Researcher: A lysine on one of the target's strands stands out at this site, which also spans a helical face and a loop rich in asparagine. The target is the GIY-YIG domain of uncharacterized protein 019R from Invertebrate iridescent virus 6, and the binder is a nanobody.

Target sequence: KIGYIYAIENNLNDEVYIGSTLRTIEERFSEHKASARRRPTCTFHKFMSLHGIEHFKIIELKKIEVNSFFELQALEESYIRDYGSLNTI

Starting nanobody: QVQLVESGGGLVQPGGSLRLSCAASGSGGRLIEAGWYRQAPGEQRESVASMIGDSVTIYADSVKGRFTISRDNAKNTVALQMNSLKPEDTAVYYCHAIIHSSRRIYNYWGQGTQVTVSS

Backbone model:
């Protein structure tokens, strides 16, 4: 399977959200934006909703072949621990 | 701006070893990831080895146990030790870095260094 690790940056500060997906990062970004509009329950979606989704951009950090979804999640956690400042609630 | 310069490529016999080095210079930010990619003729560029931050390493299955990535933060260098080289390792090897600076995340690439494994 091909998985992706991505970052979502913004033009307001140096905070970053880290995520992963087995789909395209563009599809995943659309899901984040929809959540921020309709149901902003986590810190990241609340931040997007408060400041406006147009201030955010998604960027690919890693494209990697993985054997399972759990392998991708483990890799994602490595990035979150050091760089996912908007991932903590 | 960050500039990446590779060195250490060359011609080597099967079973031999090479050590690639990548030096980074210029204005930097916070390093997210550094690593090595390779591209053989007619193939897509593929990830070979990466280091996330200071501790987590990722290797392509084809190089596990033979290649080792390391980083010297004092010298701003990333190295790839390549042992037990095979003809299939022949490719141009590229240094790669992802850096977070001034609210933006940037990808930087070196110009590449040729590695040829042949008798």
């Amino acid at each position: 399977k091909i998985g992706y690790i991505y970052a979502i940056e913004n033009n307001l500060n140096d905070e970053v959200y880290i995520g992963s997906t087995l789909r395209t990062i563009e599809e995943r970004f659309s899901e984040h934006k929809a959540s921020a509009r309709r149901r902003p329950t986590c810190t990241f979606h609340k931040f997007m909703s408060l400041h406006g989704i147009e201030h955010f951009k998604i960027i690919e950090l890693k494209k990697i072949e993985v054997n399972s979804f759990f392998e991708l999640q483990a890799l994602e956690e490595s990035y979150i621990r050091d760089y996912g400042s908007l991932n903590t609630i | 701006q960050v500039q990446l310069v590779e060195s250490g490529g060359g011609l080597v016999q099967p079973g031999g070893s090479l050590r690639l080095s990548c030096a980074a210079s210029g204005s930097g930010g916070r390093l997210i990831e550094a690593g090595w990619y390779r591209q053989a003729p007619g193939e897509q560029r593929e990830s070979v080895a990466s280091m996330i931050g200071d501790s987590v390493t990722i290797y392509a299955d084809s190089v596990k146990g033979r290649f080792t990535i390391s980083r010297d933060n004092a010298k701003n260098t990333v190295a790839l030790q390549m042992n037990s080289l095979k003809p299939e390792d022949t490719a141009v090897y590229y240094c790669h870095a992802i850096i977070h600076s001034s609210r933006r995340i940037y990808n930087y690439w070196g110009q590449g260094t040729q590695v040829t494994v042949s008798s």

That lysine is K62, numbering each chain sequentially rather than by an antibody scheme. How does the binder sit around it?

Modeller: Every structure and binding effect here is a prediction, presumably a sensible one, and none is a measurement. The binder's E33, S47 and S50 meet K62. CDR1 and CDR2 cover the target's helical face at L75, S78, Y79 and D82, along with neighbouring Y83. CDR3 reaches strand residues E9, I59 and L61 and the loop from N11 to D14.

Researcher: Call the best design so far the parent, with each replacement made in the binder. What does E33K in CDR1 do?

Modeller: Computed binding goes down sharply. E33 forms a salt bridge with the target's K62 and a hydrogen bond to Y79, whereas the lysine design has no reliable docking arrangement. Reversing the charge probably turns attraction to K62 into repulsion. The parent stays.

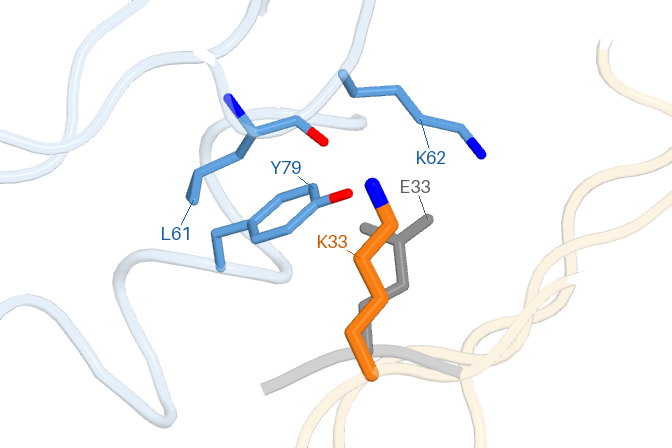
E33K, laid onto the parent's pose near the target's L61, K62 and Y79, with the old side chain gray, the new one orange and target residues blue. The close-ups each come from a single predicted structure, whose polar contacts are dashed; the text follows the consensus of the predictions, so the two can differ.

Researcher: What about L31Y and A34S in CDR1, together with V56T in CDR2?

Modeller: The modelled interface improves, and this design becomes the parent. Y31 gives up the backbone hydrogen bond that L31 makes to the target's Y83, and position 34 has no lasting contact either way. T56 rests against the target's S78 as valine does, adding a hydroxyl that could suit a serine neighbour. The binder's I52 now reaches S78 too. With the replacements arriving together, none can be credited alone.

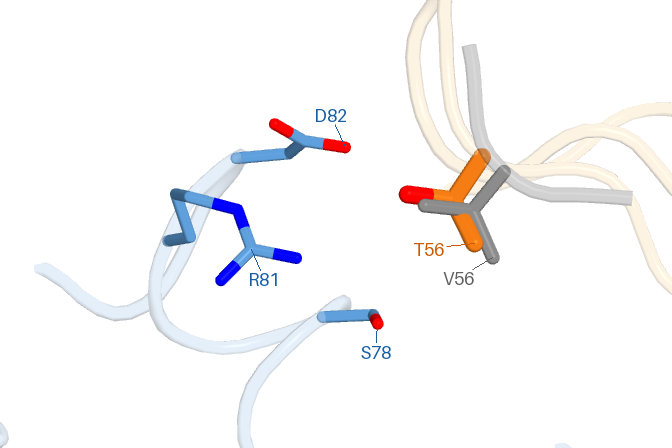
V56T beside the target's S78, R81 and D82.

Researcher: How does G53T in CDR2 fare with S102T and R103I in CDR3?

Modeller: It underperforms in silico, so the parent is kept. T53 gains packing and a hydrogen bond with the target's D82, while position 102 only grazes D14 before and after. R103 lies along the target loop from N11 to D14, hydrogen bonding to the N11 backbone and, through its own backbone, to D14. Isoleucine loses those bonds and the contact with L12. That may outweigh the gain at D82, though the combination hides which replacement is responsible.

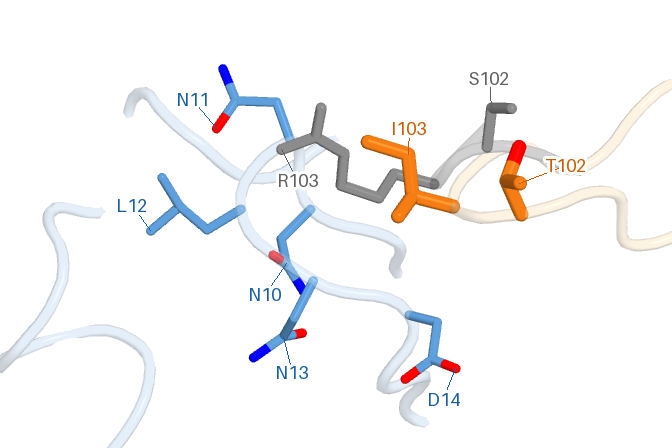
R103I and S102T by the target loop from N10 to D14.

Researcher: And R103F alone?

Modeller: Predicted affinity is higher, making this the new parent. Phenylalanine also gives up the arginine's hydrogen bonds, as well as its contact with N11, but it lies against the target's L12, N13 and D14. Elsewhere, the binder's S47 loses its hydrogen bond to K62. Those bonds are evidently dispensable in the model. My inference is that a broad, rigid ring covers this loop well, including the nonpolar L12, with less flexibility to give up than arginine.

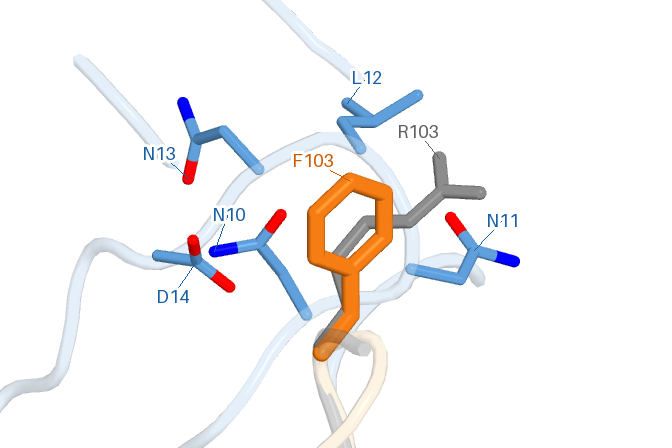
R103F against the target's N10, N11, L12, N13 and D14.

Researcher: Further along CDR3, what happens with N107H?

Modeller: Computed binding goes up. Asparagine only brushes the target's I59 and E60. Histidine settles against I59 and L61 and hydrogen bonds to the E60 backbone, and the binder's I58 gains contact with K62. Imidazole offers both a flat face and polar nitrogens, which plausibly suits a strand with hydrophobic side chains and an accessible backbone. H107 is carried forward.

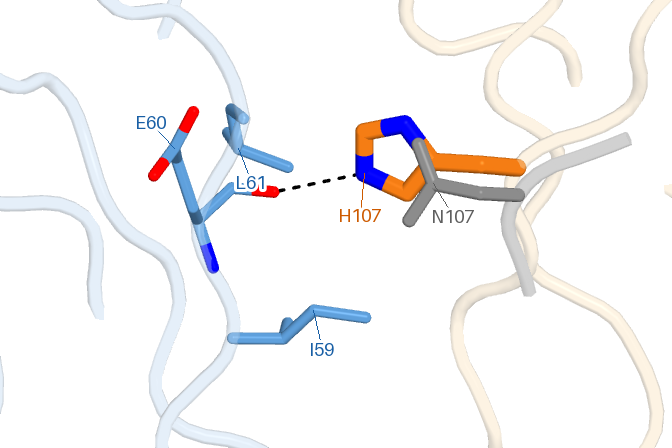
N107H alongside the target's I59, E60 and L61.

Researcher: Does S101A, also in CDR3, make a difference?

Modeller: Predicted affinity is essentially unchanged. Neither serine nor alanine holds a contact with the target, so the hydroxyl appears to have no job at the interface. The binder's F103 picks up contact with N11, without evident benefit. The parent keeps S101.

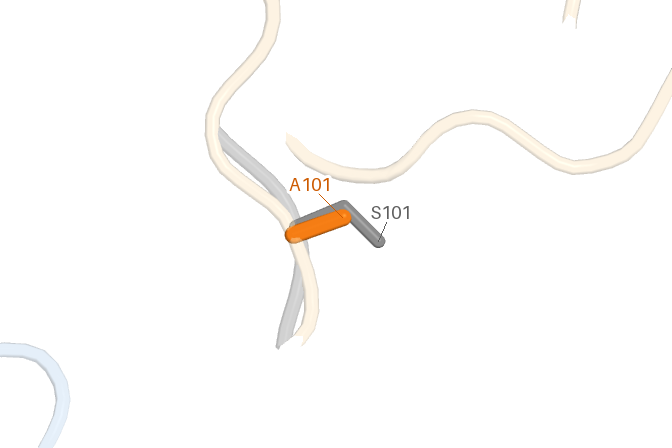
S101A, with no target residue near enough to be drawn.

Researcher: What comes of I58V in CDR2?

Modeller: It performs about as well as the parent in silico and is not adopted. Isoleucine leans on the target's K62 and L75, while the shorter valine just skims L75. Since that loss costs nothing apparent, this packing seems to be a minor contribution.

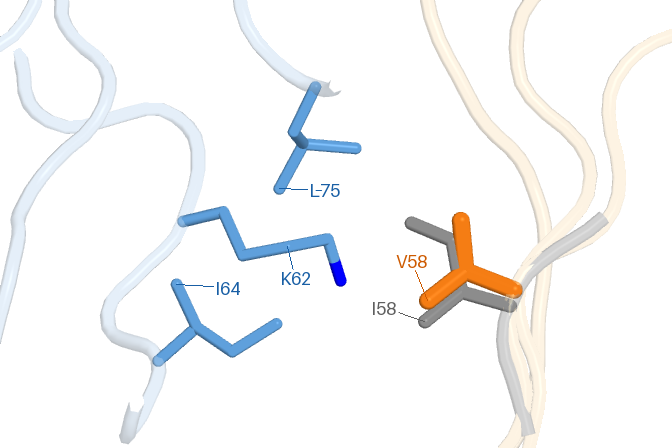
I58V near the target's K62, I64 and L75.

Researcher: Suppose E33F, I58T and F103L are combined, one in each CDR.

Modeller: The modelled interface deteriorates severely, and the parent stands. No trustworthy pose emerges, so the new contacts are unknown. The design removes the acid that binds the target's K62 and Y79, puts a smaller polar residue where I58 meets K62 and L75, and takes away the ring covering L12 to D14. Given E33K, I suspect the lost glutamate most, but this design cannot separate the effects.

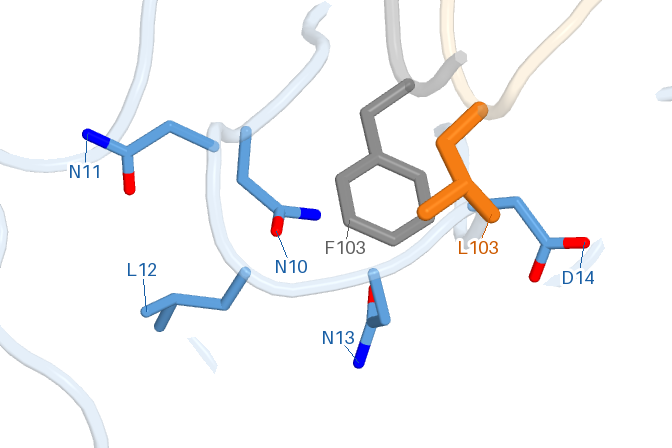
F103L, superimposed on the parent's pose, by the target's N10 to D14.

Researcher: How about R30E in CDR1, I52L in CDR2 and I98L in CDR3?

Modeller: Computed binding holds level. E30 stays against the target's Y83 but lacks the arginine's hydrogen bond to the D82 backbone. The leucines keep the isoleucines' partners, S78 and Y79 for position 52 and L61 for position 98, as one might expect of similar hydrophobic side chains.

Elsewhere, hydrogen bonds appear from the binder's Q44 to K63, S47 to K62 and the G53 backbone to D82, while T56 loses its packing on S78 and I58 its packing on K62. Gains and losses may cancel. None of these replacements is kept.

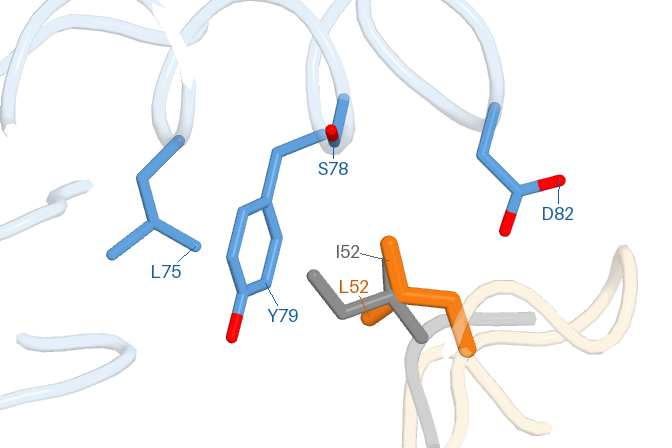
I52L facing the target's L75, S78, Y79 and D82.

Researcher: What is the result of F103D in CDR3?

Modeller: Predicted affinity is lower, so F103 remains. In place of the ring's coverage of the target's L12, N13 and D14, aspartate touches only N11. It is probably too short and polar to cover the loop, and its charge may be unwelcome near D14.

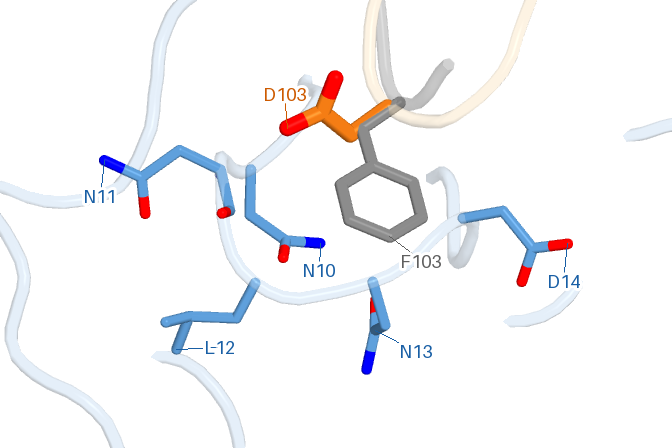
F103D at the target loop from N10 to D14.

Researcher: And T57I in CDR2?

Modeller: The modelled interface is no better or worse. Neither residue engages the target steadily, so the added hydrophobic surface has nothing obvious to bury against. The neighbouring I58 loses contact with the target's K62, again at no apparent cost. The parent is unchanged.

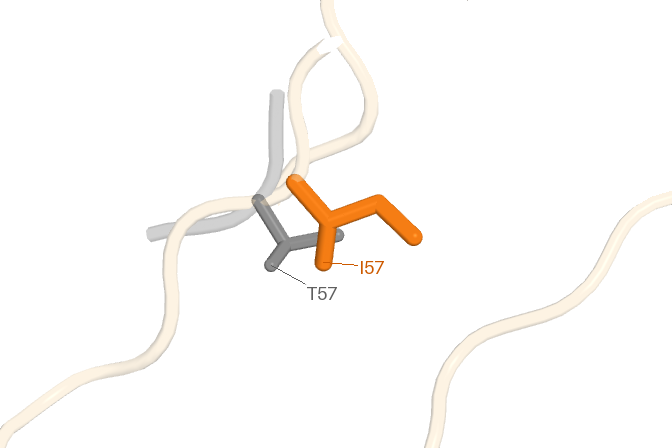
T57I, with no target residue within drawing distance.

Researcher: What does R30M in CDR1 do?

Modeller: In silico it matches the parent, which stays. Methionine preserves the packing on the target's Y83 and drops the hydrogen bond to the D82 backbone, while the binder's F103 gains contact with N11. Together with the design containing E30, this suggests that neither the positive charge nor that bond is needed at position 30.

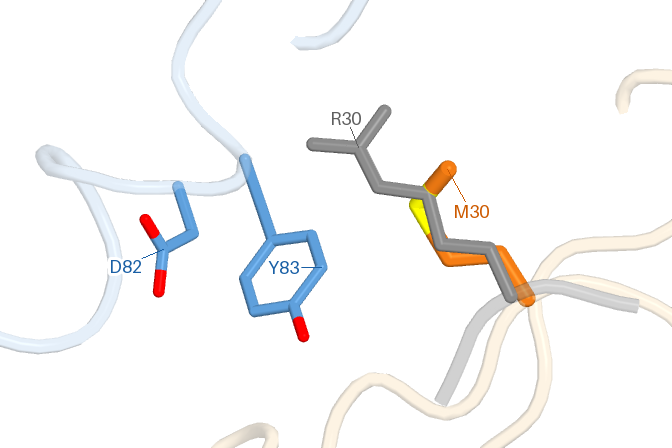
R30M next to the target's D82 and Y83.

Researcher: How does H107R in CDR3 compare?

Modeller: Computed binding goes down, and histidine is retained. Arginine hydrogen bonds to the target backbone at E60 and L61 but loses the ring's packing on I59 and L61. New contacts from the binder's I32 to L61 and F103 to N11 do not make up the difference. Asparagine also lacks that packing and also does less well, so covering these hydrophobic side chains seems to matter more than extra hydrogen bonding.

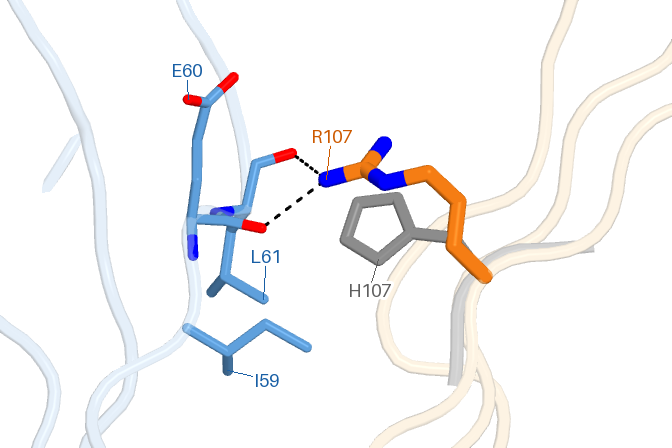
H107R along the target's I59, E60 and L61.

Researcher: What about R104G, I105D and H107N together in CDR3?

Modeller: This design underperforms by a wide margin in silico, and the parent is kept. The prediction cannot settle on a dependable pose. In the parent, R104 touches the target's N11 and sits near the like-charged K57. I105 lies against V16 and I59 while its backbone hydrogen bonds to E9, and H107 covers I59 and L61.

Glycine removes the charge conflict but may loosen the loop, aspartate would bring an acid to a hydrophobic patch near E9, and asparagine undoes an earlier gain. Any of these could contribute.

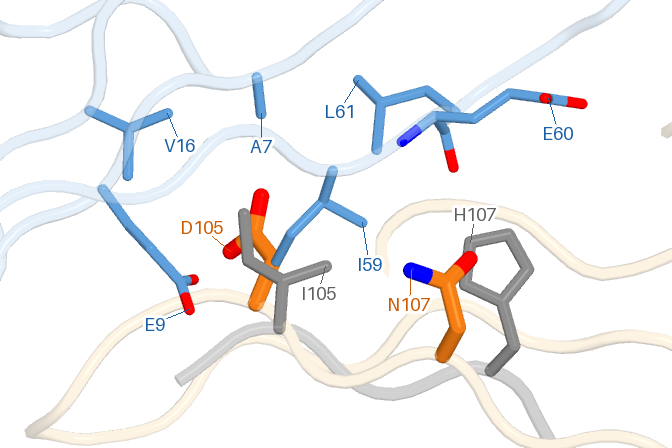
I105D and H107N, with the target's A7, E9, V16, I59, E60 and L61.

Researcher: What follows from T56K in CDR2?

Modeller: Predicted affinity barely moves. In the current parent, T56 both touches the target's S78 and hydrogen bonds to it. Lysine keeps only the packing, which suggests that the bond adds little and the position tolerates a long, charged side chain. T56 stays.

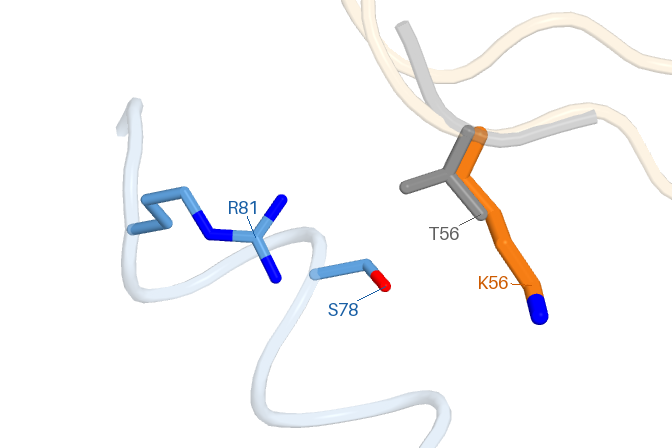
T56K near the target's S78 and R81.

Researcher: And S50N, also in CDR2?

Modeller: Computed binding stays much the same, so the replacement is not taken up. Serine hydrogen bonds to the target's K62, whereas asparagine makes only glancing contact. The binder's F103 again reaches N11. The serine's bond looks secondary, perhaps because E33 already supplies a charged partner for K62.

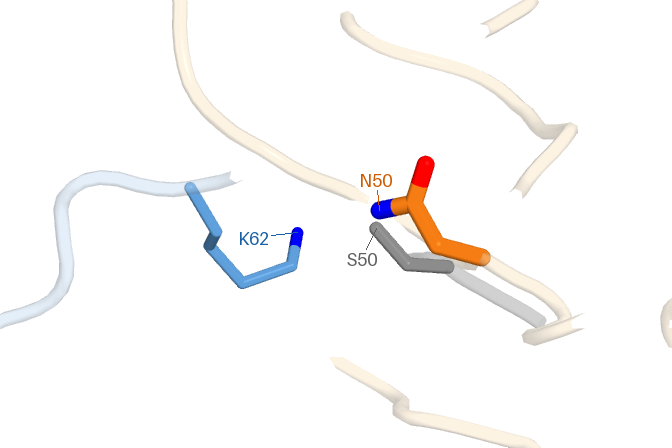
S50N beside the target's K62.

Researcher: Which design is best overall?

Modeller: The one carrying L31Y, A34S, V56T, R103F and N107H. Its predicted affinity is much higher than that of the starting nanobody, and its interface is modelled with confidence.

Final nanobody: QVQLVESGGGLVQPGGSLRLSCAASGSGGRYIESGWYRQAPGEQRESVASMIGDSTTIYADSVKGRFTISRDNAKNTVALQMNSLKPEDTAVYYCHAIIHSSFRIYHYWGQGTQVTVSS

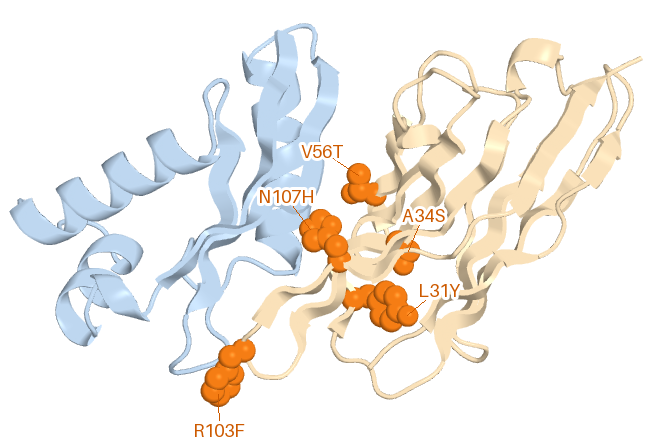
The whole final complex, with the target pale blue, the binder pale orange and side chains that differ from the start as orange spheres.

Researcher: What does this target want from a binder?

Modeller: The predictions favor a glutamate at binder position 33, paired with the target's K62 and Y79, and flat rings in CDR3: phenylalanine at 103 over the L12 to D14 loop, and histidine at 107 over I59 and L61, bonding to the E60 backbone. The best model also keeps hydrophobic side chains at 32 and 52 against Y79, at 98 against L61 and at 105 against V16 and I59, though none of these is tested alone. Binder positions 30, 50, 56, 57, 58 and 101 tolerate the single replacements tried.

The predictions argue against lysine at 33, aspartate at 103 and arginine at 107, and, less directly, against losing the acid at 33 or putting one at 105. Around the K62 salt bridge, they favor covering the target's nonpolar side chains over collecting more hydrogen bonds.